Minibinder design against a bacterial glutamine amidotransferase

A helix-borne tryptophan is the landmark of the site on this target, a bacterial glutamine amidotransferase. Around it lie a leucine, a threonine, a tyrosine and several acidic residues.

Target sequence: MARLTGRTVAFLTSDKGIEEPELTTPWQAVADEGGTPVLVSAQPGTVSAVNNDLDPGGDYPVDRTLDQVSADDFDALVIPGGTVNADTLRTQEGAQALVKAFVGAGKPVAAICHGPWTLIEAGVVDGVTLTSYPSLATDLRNAGAAWVDREVVVAQTGGSTLITSRDPDDLPAFCAAVVDAVAG

Starting minibinder, 91 residues: SEEEEVERAIAELREEARRLAEEYGLEEEFEVAEEFLALMKGPDPASALFHFSQFINRVAEKYRDSEEAQEFVEVLRELNRETSRLLELRQ

In silico complex, binder last:
Amino acid sequence: MARLTGRTVAFLTSDKGIEEPELTTPWQAVADEGGTPVLVSAQPGTVSAVNNDLDPGGDYPVDRTLDQVSADDFDALVIPGGTVNADTLRTQEGAQALVKAFVGAGKPVAAICHGPWTLIEAGVVDGVTLTSYPSLATDLRNAGAAWVDREVVVAQTGGSTLITSRDPDDLPAFCAAVVDAVAG
Amino acid sequence: SEEEEVERAIAELREEARRLAEEYGLEEEFEVAEEFLALMKGPDPASALFHFSQFINRVAEKYRDSEEAQEFVEVLRELNRETSRLLELRQ
Repeated sequence: MARLTGRTVAFLTSDKGIEEPELTTPWQAVADEGGTPVLVSAQPGTVSAVNNDLDPGGDYPVDRTLDQVSADDFDALVIPGGTVNADTLRTQEGAQALVKAFVGAGKPVAAICHGPWTLIEAGVVDGVTLTSYPSLATDLRNAGAAWVDREVVVAQTGGSTLITSRDPDDLPAFCAAVVDAVAG
Repeated sequence: SEEEEVERAIAELREEARRLAEEYGLEEEFEVAEEFLALMKGPDPASALFHFSQFINRVAEKYRDSEEAQEFVEVLRELNRETSRLLELRQ
């Protein structure tokens, strides 16, 4: 039975450097359960993925721009990693505002790898137990989070479920947690 | 076998999609869907599935007020799911 029928999930990226499996695998997990995944980015056109941060991957059409969306349009937010992607994304005020709006609406937010950099900028990690790509551990602790080395962490920030994972090896656990949170 | 069952489901869904497309005047959309399905036999099937998913979503939006088109869209969504399942089984 399709667990996400009628659910719409926003995937938020910048324009390049997206870790390809961290976009495509959770996207397909949502689609496999009957949900509607949507690619959101700052500019229209395409975004470019990479593998292992440095190896060119595919190009992906943007479905909606940040200035066209609000948290009301979606049931959940997923933030893929990739070092360059996340480094750019965290500087975008629209991305920060969207994260804040999802948390304020009590809607699930999931971030993997370097994706939690945007959660820091949005100010939603203080007092939260979470994970990330390991190089972010000090950043997250300085922002007030309790960083742990686990393949997936499901926590609360405000009234919202926050899901985090470390890298592409964690995608099975990450996707299962995302589907559970969006269904629930 | 599970793989053979999925292959049969895909064949049945493609025929159903063709029939609905002919009945509802969505032949151009069906032709595009078939192109994405063919790309899944190429070098990057995960990317092809992603692009197919985006195409399906665009058709759903374009024809949001047509119950007939939404019936066709649902068959394409099932086709995307079964193709994803087939690729997983073949890994």

All structures and outcomes here are computed rather than measured, with each mutation's effect inferred from how a predicted interface is rated.

The starting binder meets the target mainly through helix 3, which faces target W27 and the strand carrying D59, Y60 and P61. Binder helix 4 lies against target Q28 and D32. Each trial mutates the parent, meaning the best design so far, and is ranked against it.

Trial 1 makes R81N in binder helix 4, and it ranks far worse. Both side chains rest against target D32, so the contacts alone do not explain the drop. Arginine's positive charge may suit this acidic neighbour in a way that the shorter, neutral asparagine cannot.

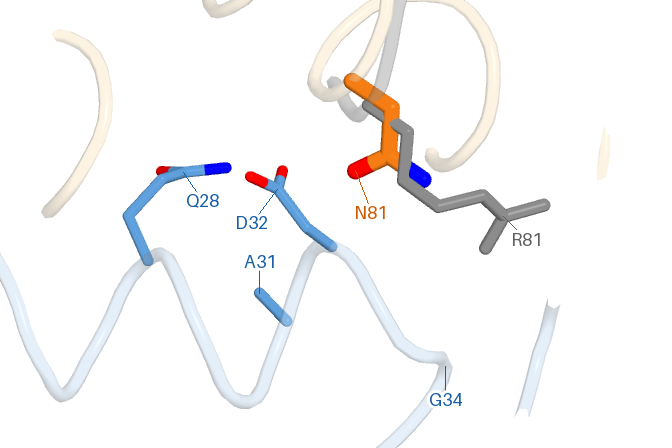
R81N near target Q28, A31 and D32, with the old side chain in gray, the new one in orange and target residues in blue. These views use one predicted model apiece and draw its polar contacts as dashes; a bond that most other predictions lack is treated as absent in the text.

In trial 2, F50Q in helix 3 ranks far worse. The parent's phenylalanine nestles among target L23, T24, W27 and Y60, whereas the variant cannot be placed reliably on the target. A polar amide is probably a poor match for this largely nonpolar patch.

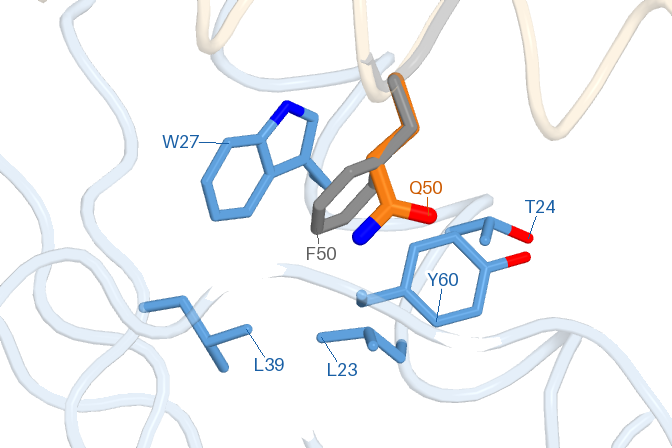
F50Q, with the variant superposed on the parent's pose, among target L23, T24, W27 and Y60.

Trial 3, Q54E in helix 3, ranks far worse. The glutamine lies against target W27 and P61 and hydrogen-bonds to the P61 backbone and to D63. Glutamate keeps the packing but loses both bonds and brings a negative charge close to D63, while binder H51 loses contact with target P61. The position appears to need a hydrogen-bond donor.

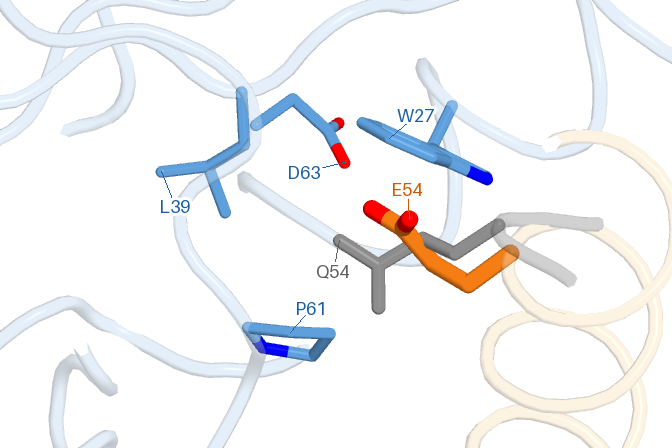
Q54E beside target W27, P61 and D63.

With S53A in helix 3, trial 4 ranks far worse. Serine both touches target W27 and hydrogen-bonds to it, but alanine only grazes it. Since the mutation removes just a hydroxyl, that group's interaction with the indole seems important.

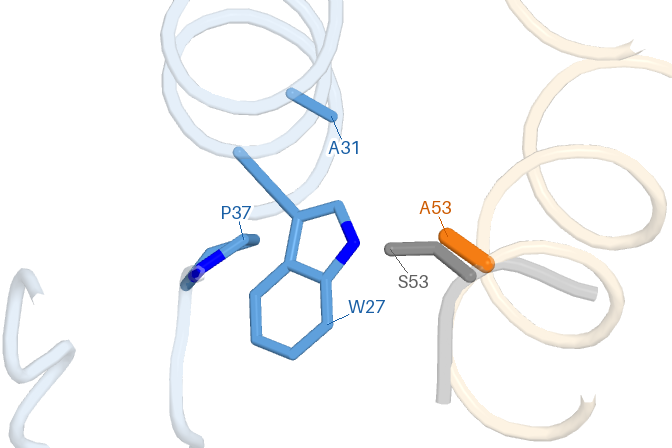
S53A next to target W27, A31 and P37.

Trial 5 introduces F50L, which ranks better. Leucine contacts the same target residues as phenylalanine: L23, T24, W27 and Y60. The contacts therefore give no reason for the gain, though a smaller, branched hydrophobe may fit between the target's rings more easily. F50L is carried forward.

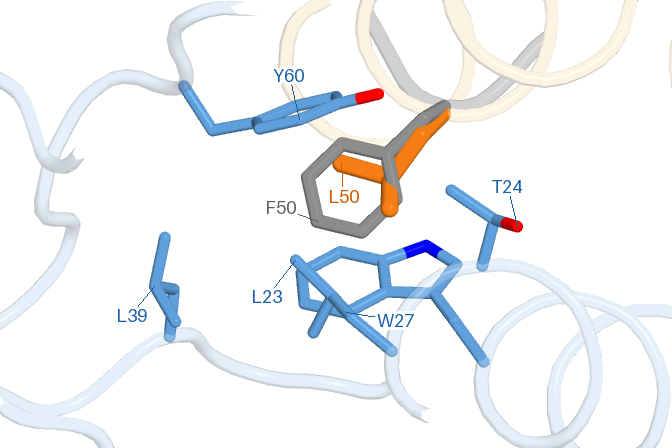
F50L among target L23, T24, W27 and Y60.

E82F in helix 4, trial 6, ranks about the same, and the parent is kept. Neither side chain has a lasting contact with the target, which probably explains the tolerance. Binder E88 no longer sits near the like charge of target D32, but no net benefit shows.

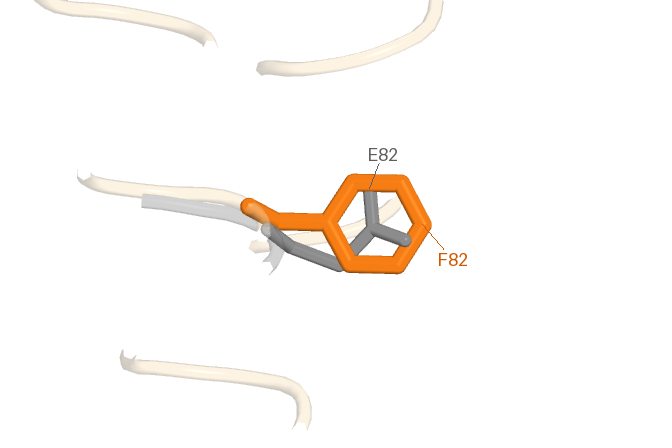
E82F, with no target residue near enough to be drawn.

Trial 7 combines L50R and Q54F and ranks far worse. The binder adopts a different pose, in which the two positions roughly trade partners. Arginine touches target W27 and P61, bonds to the P61 backbone and forms a salt bridge with D63, while phenylalanine lies against target T24, W27 and Y60. The new salt bridge apparently does not make up for the lost arrangement, though the cost cannot be assigned to either mutation.

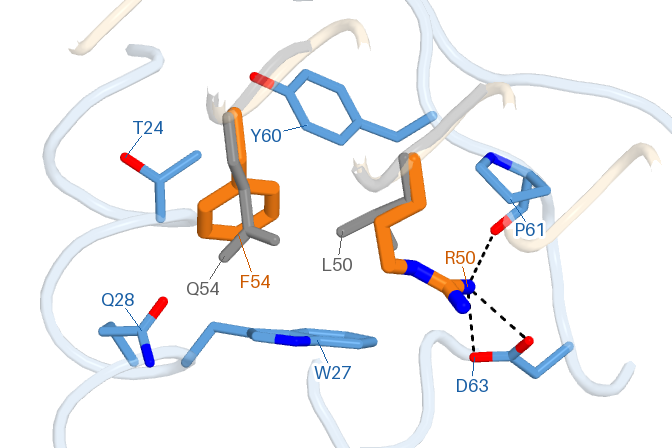
L50R and Q54F, with the parent superposed on the new pose, near target T24, W27, Y60, P61 and D63.

In trial 8, S47G in helix 3 leaves the rank essentially unchanged and is not kept. In this parent, serine sits against target Y60 and hydrogen-bonds to it. Glycine hardly reaches the ring, and binder H51 loses its packing with target P61. These contacts seem dispensable, in contrast to those of binder S53.

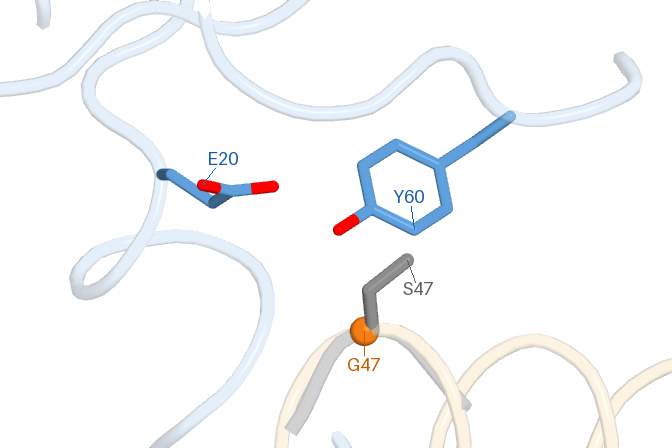
S47G near target E20 and Y60.

Trial 9 makes L50W, and the design ranks far worse. Leucine's fit against target L23, T24, W27 and Y60 gives way to an uncertain placement of the binder. Tryptophan is probably too bulky, which agrees with leucine outranking phenylalanine.

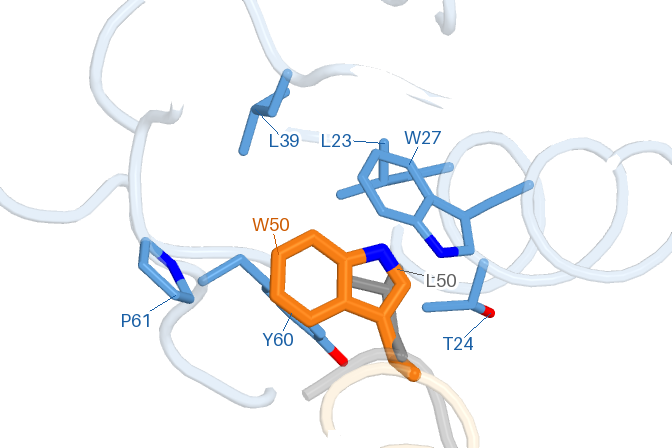
L50W among target L23, T24, W27 and Y60.

The helix 3 pair L49N and L50N, trial 10, ranks far worse. In the parent, L49 only brushes target Q28 while L50 occupies the nonpolar patch, and the variant has no dependable pose. Given F50Q, polarity at position 50 is the likelier cause, but L49N is not tested alone.

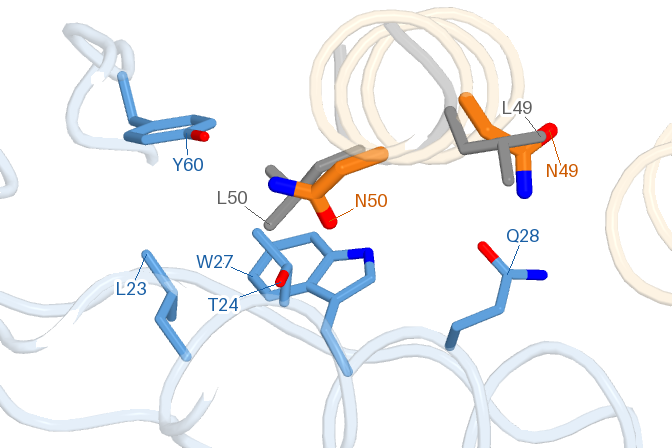
L49N and L50N, with the variant superposed on the parent's pose, near target L23, T24, W27, Q28 and Y60.

Trial 11 pairs H51F with Q54F in helix 3 and ranks far worse. Binder F51 still touches target Y60 but lacks histidine's bond to the D59 backbone and its contact with P61. Binder F54 lies against target W27, L39, Y60 and P61, without glutamine's bonds to the P61 backbone and D63. Elsewhere, binder N57 gains a bond to target D63, while binder S47 and L50 lose their packing with target Y60 and L23 respectively. Aromatic surface seems a poor substitute for the lost hydrogen bonds, although the two mutations cannot be separated.

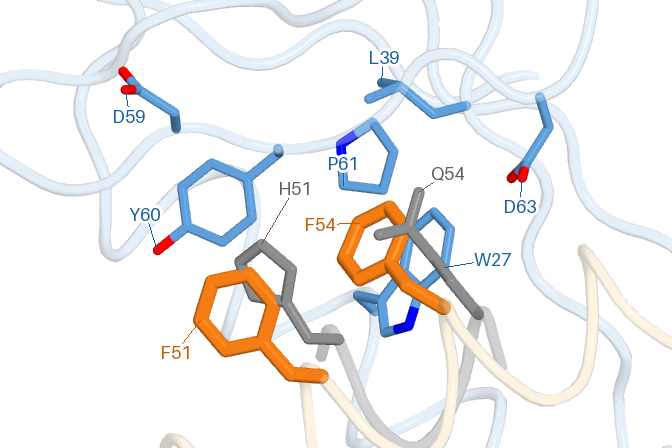
H51F and Q54F beside target W27, L39, D59, Y60, P61 and D63.

With D44N and H51Q together, trial 12 ranks better. In the loop before helix 3, binder D44 sits close to the like-charged target E20, and asparagine replaces that likely repulsion with a hydrogen bond. Binder Q51 retains the bond to the target's D59 backbone and the contact with P61, but no longer leans on Y60. Binder Q54 also loses its packing with target P61, and binder E88 is no longer near target D32. Charge relief is a plausible reason for the gain, but neither mutation is isolated. Both are carried forward alongside F50L.

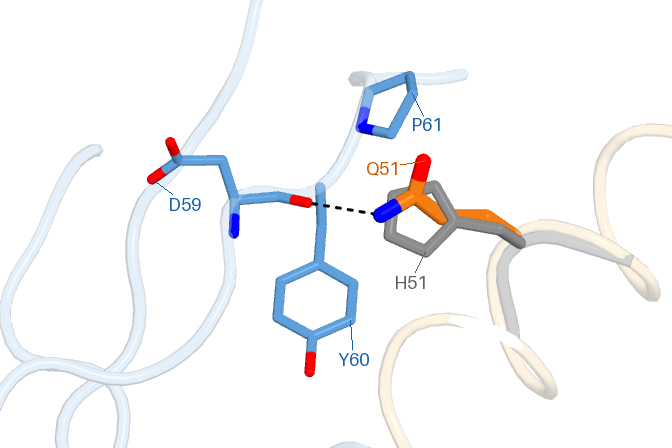
H51Q beside target D59, Y60 and P61.

Trial 13, S53M, ranks far worse. Methionine reaches target A31 and P37 but gives up serine's hydrogen bond and packing with W27. Binder N57 also loses its bond to the target's P37 backbone, perhaps because the longer side chain crowds that area.

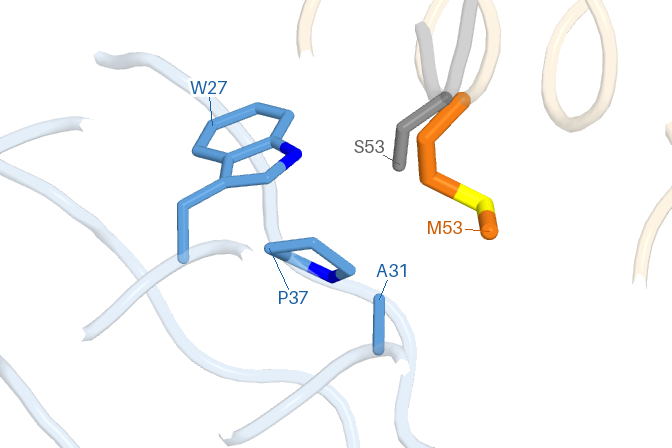
S53M next to target W27, A31 and P37.

In trial 14, S47A with L50W ranks far worse. The parent holds S47 against target Y60 and L50 in the nonpolar patch, but the variant's pose is too uncertain to read contacts from. Tryptophan is the probable cause, since L50W alone does similar damage in an earlier parent, where glycine is tolerated at position 47.

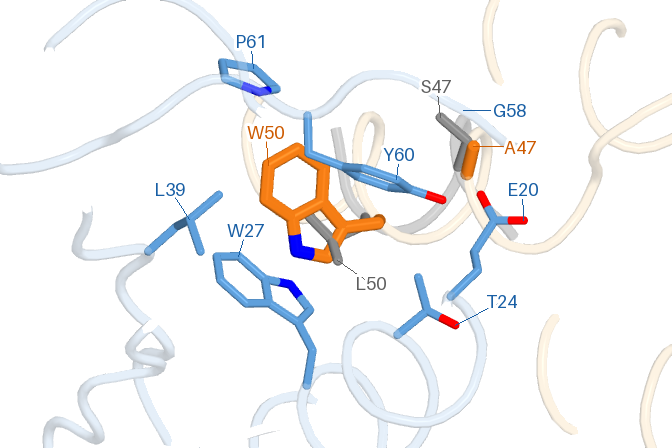
S47A and L50W near target E20, T24, W27 and Y60.

Trial 15 makes S53L, which ranks far worse. Leucine keeps contact with target W27 and adds A31 and P37, yet it cannot hydrogen-bond to the indole, and binder N57 again loses its bond to the target's P37 backbone. Alanine, methionine and leucine differ in size but all lack the hydroxyl, making its loss the simplest shared explanation.

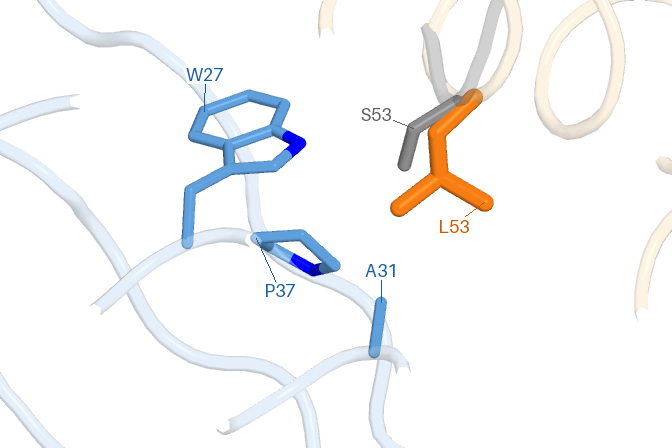
S53L next to target W27, A31 and P37.

The best design overall comes from trial 12 and carries D44N, F50L and H51Q. It ranks better than the start, and its interface is predicted with confidence.

Final sequence: SEEEEVERAIAELREEARRLAEEYGLEEEFEVAEEFLALMKGPNPASALLQFSQFINRVAEKYRDSEEAQEFVEVLRELNRETSRLLELRQ

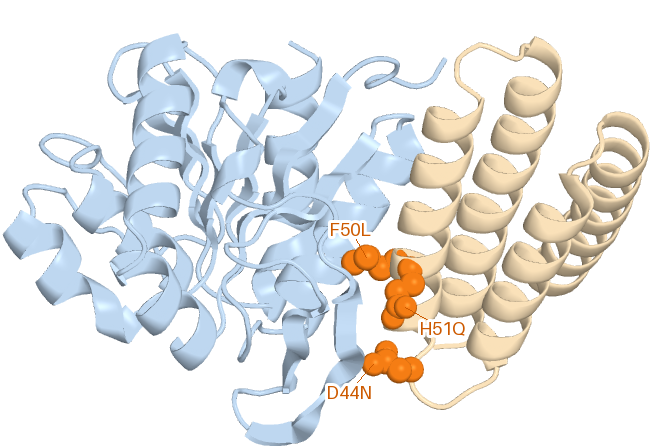
The final complex, with the target in pale blue, the binder in pale orange and side chains that differ from the start as orange spheres.

For this target, the predictions favor a helix that surrounds W27 with binder positions 50, 53 and 54. Position 50 does best with a medium-sized hydrophobe, leucine, against target L23, T24, W27 and Y60. Position 53 favors a small serine that hydrogen-bonds to target W27, and position 54 a glutamine that bonds to the target's P61 backbone and D63. Around this core, the favored design has arginine at 81 against target D32, a polar residue at 51 bonding to the target's D59 backbone, and a neutral amide at 44 facing target E20, though the last two are only tested in combinations. Binder positions 47 and 82 appear more forgiving. The predictions argue against polar or very bulky residues at 50, nonpolar residues at 53, an acid at 54, and trading the hydrogen-bonding pair at 51 and 54 for aromatic rings.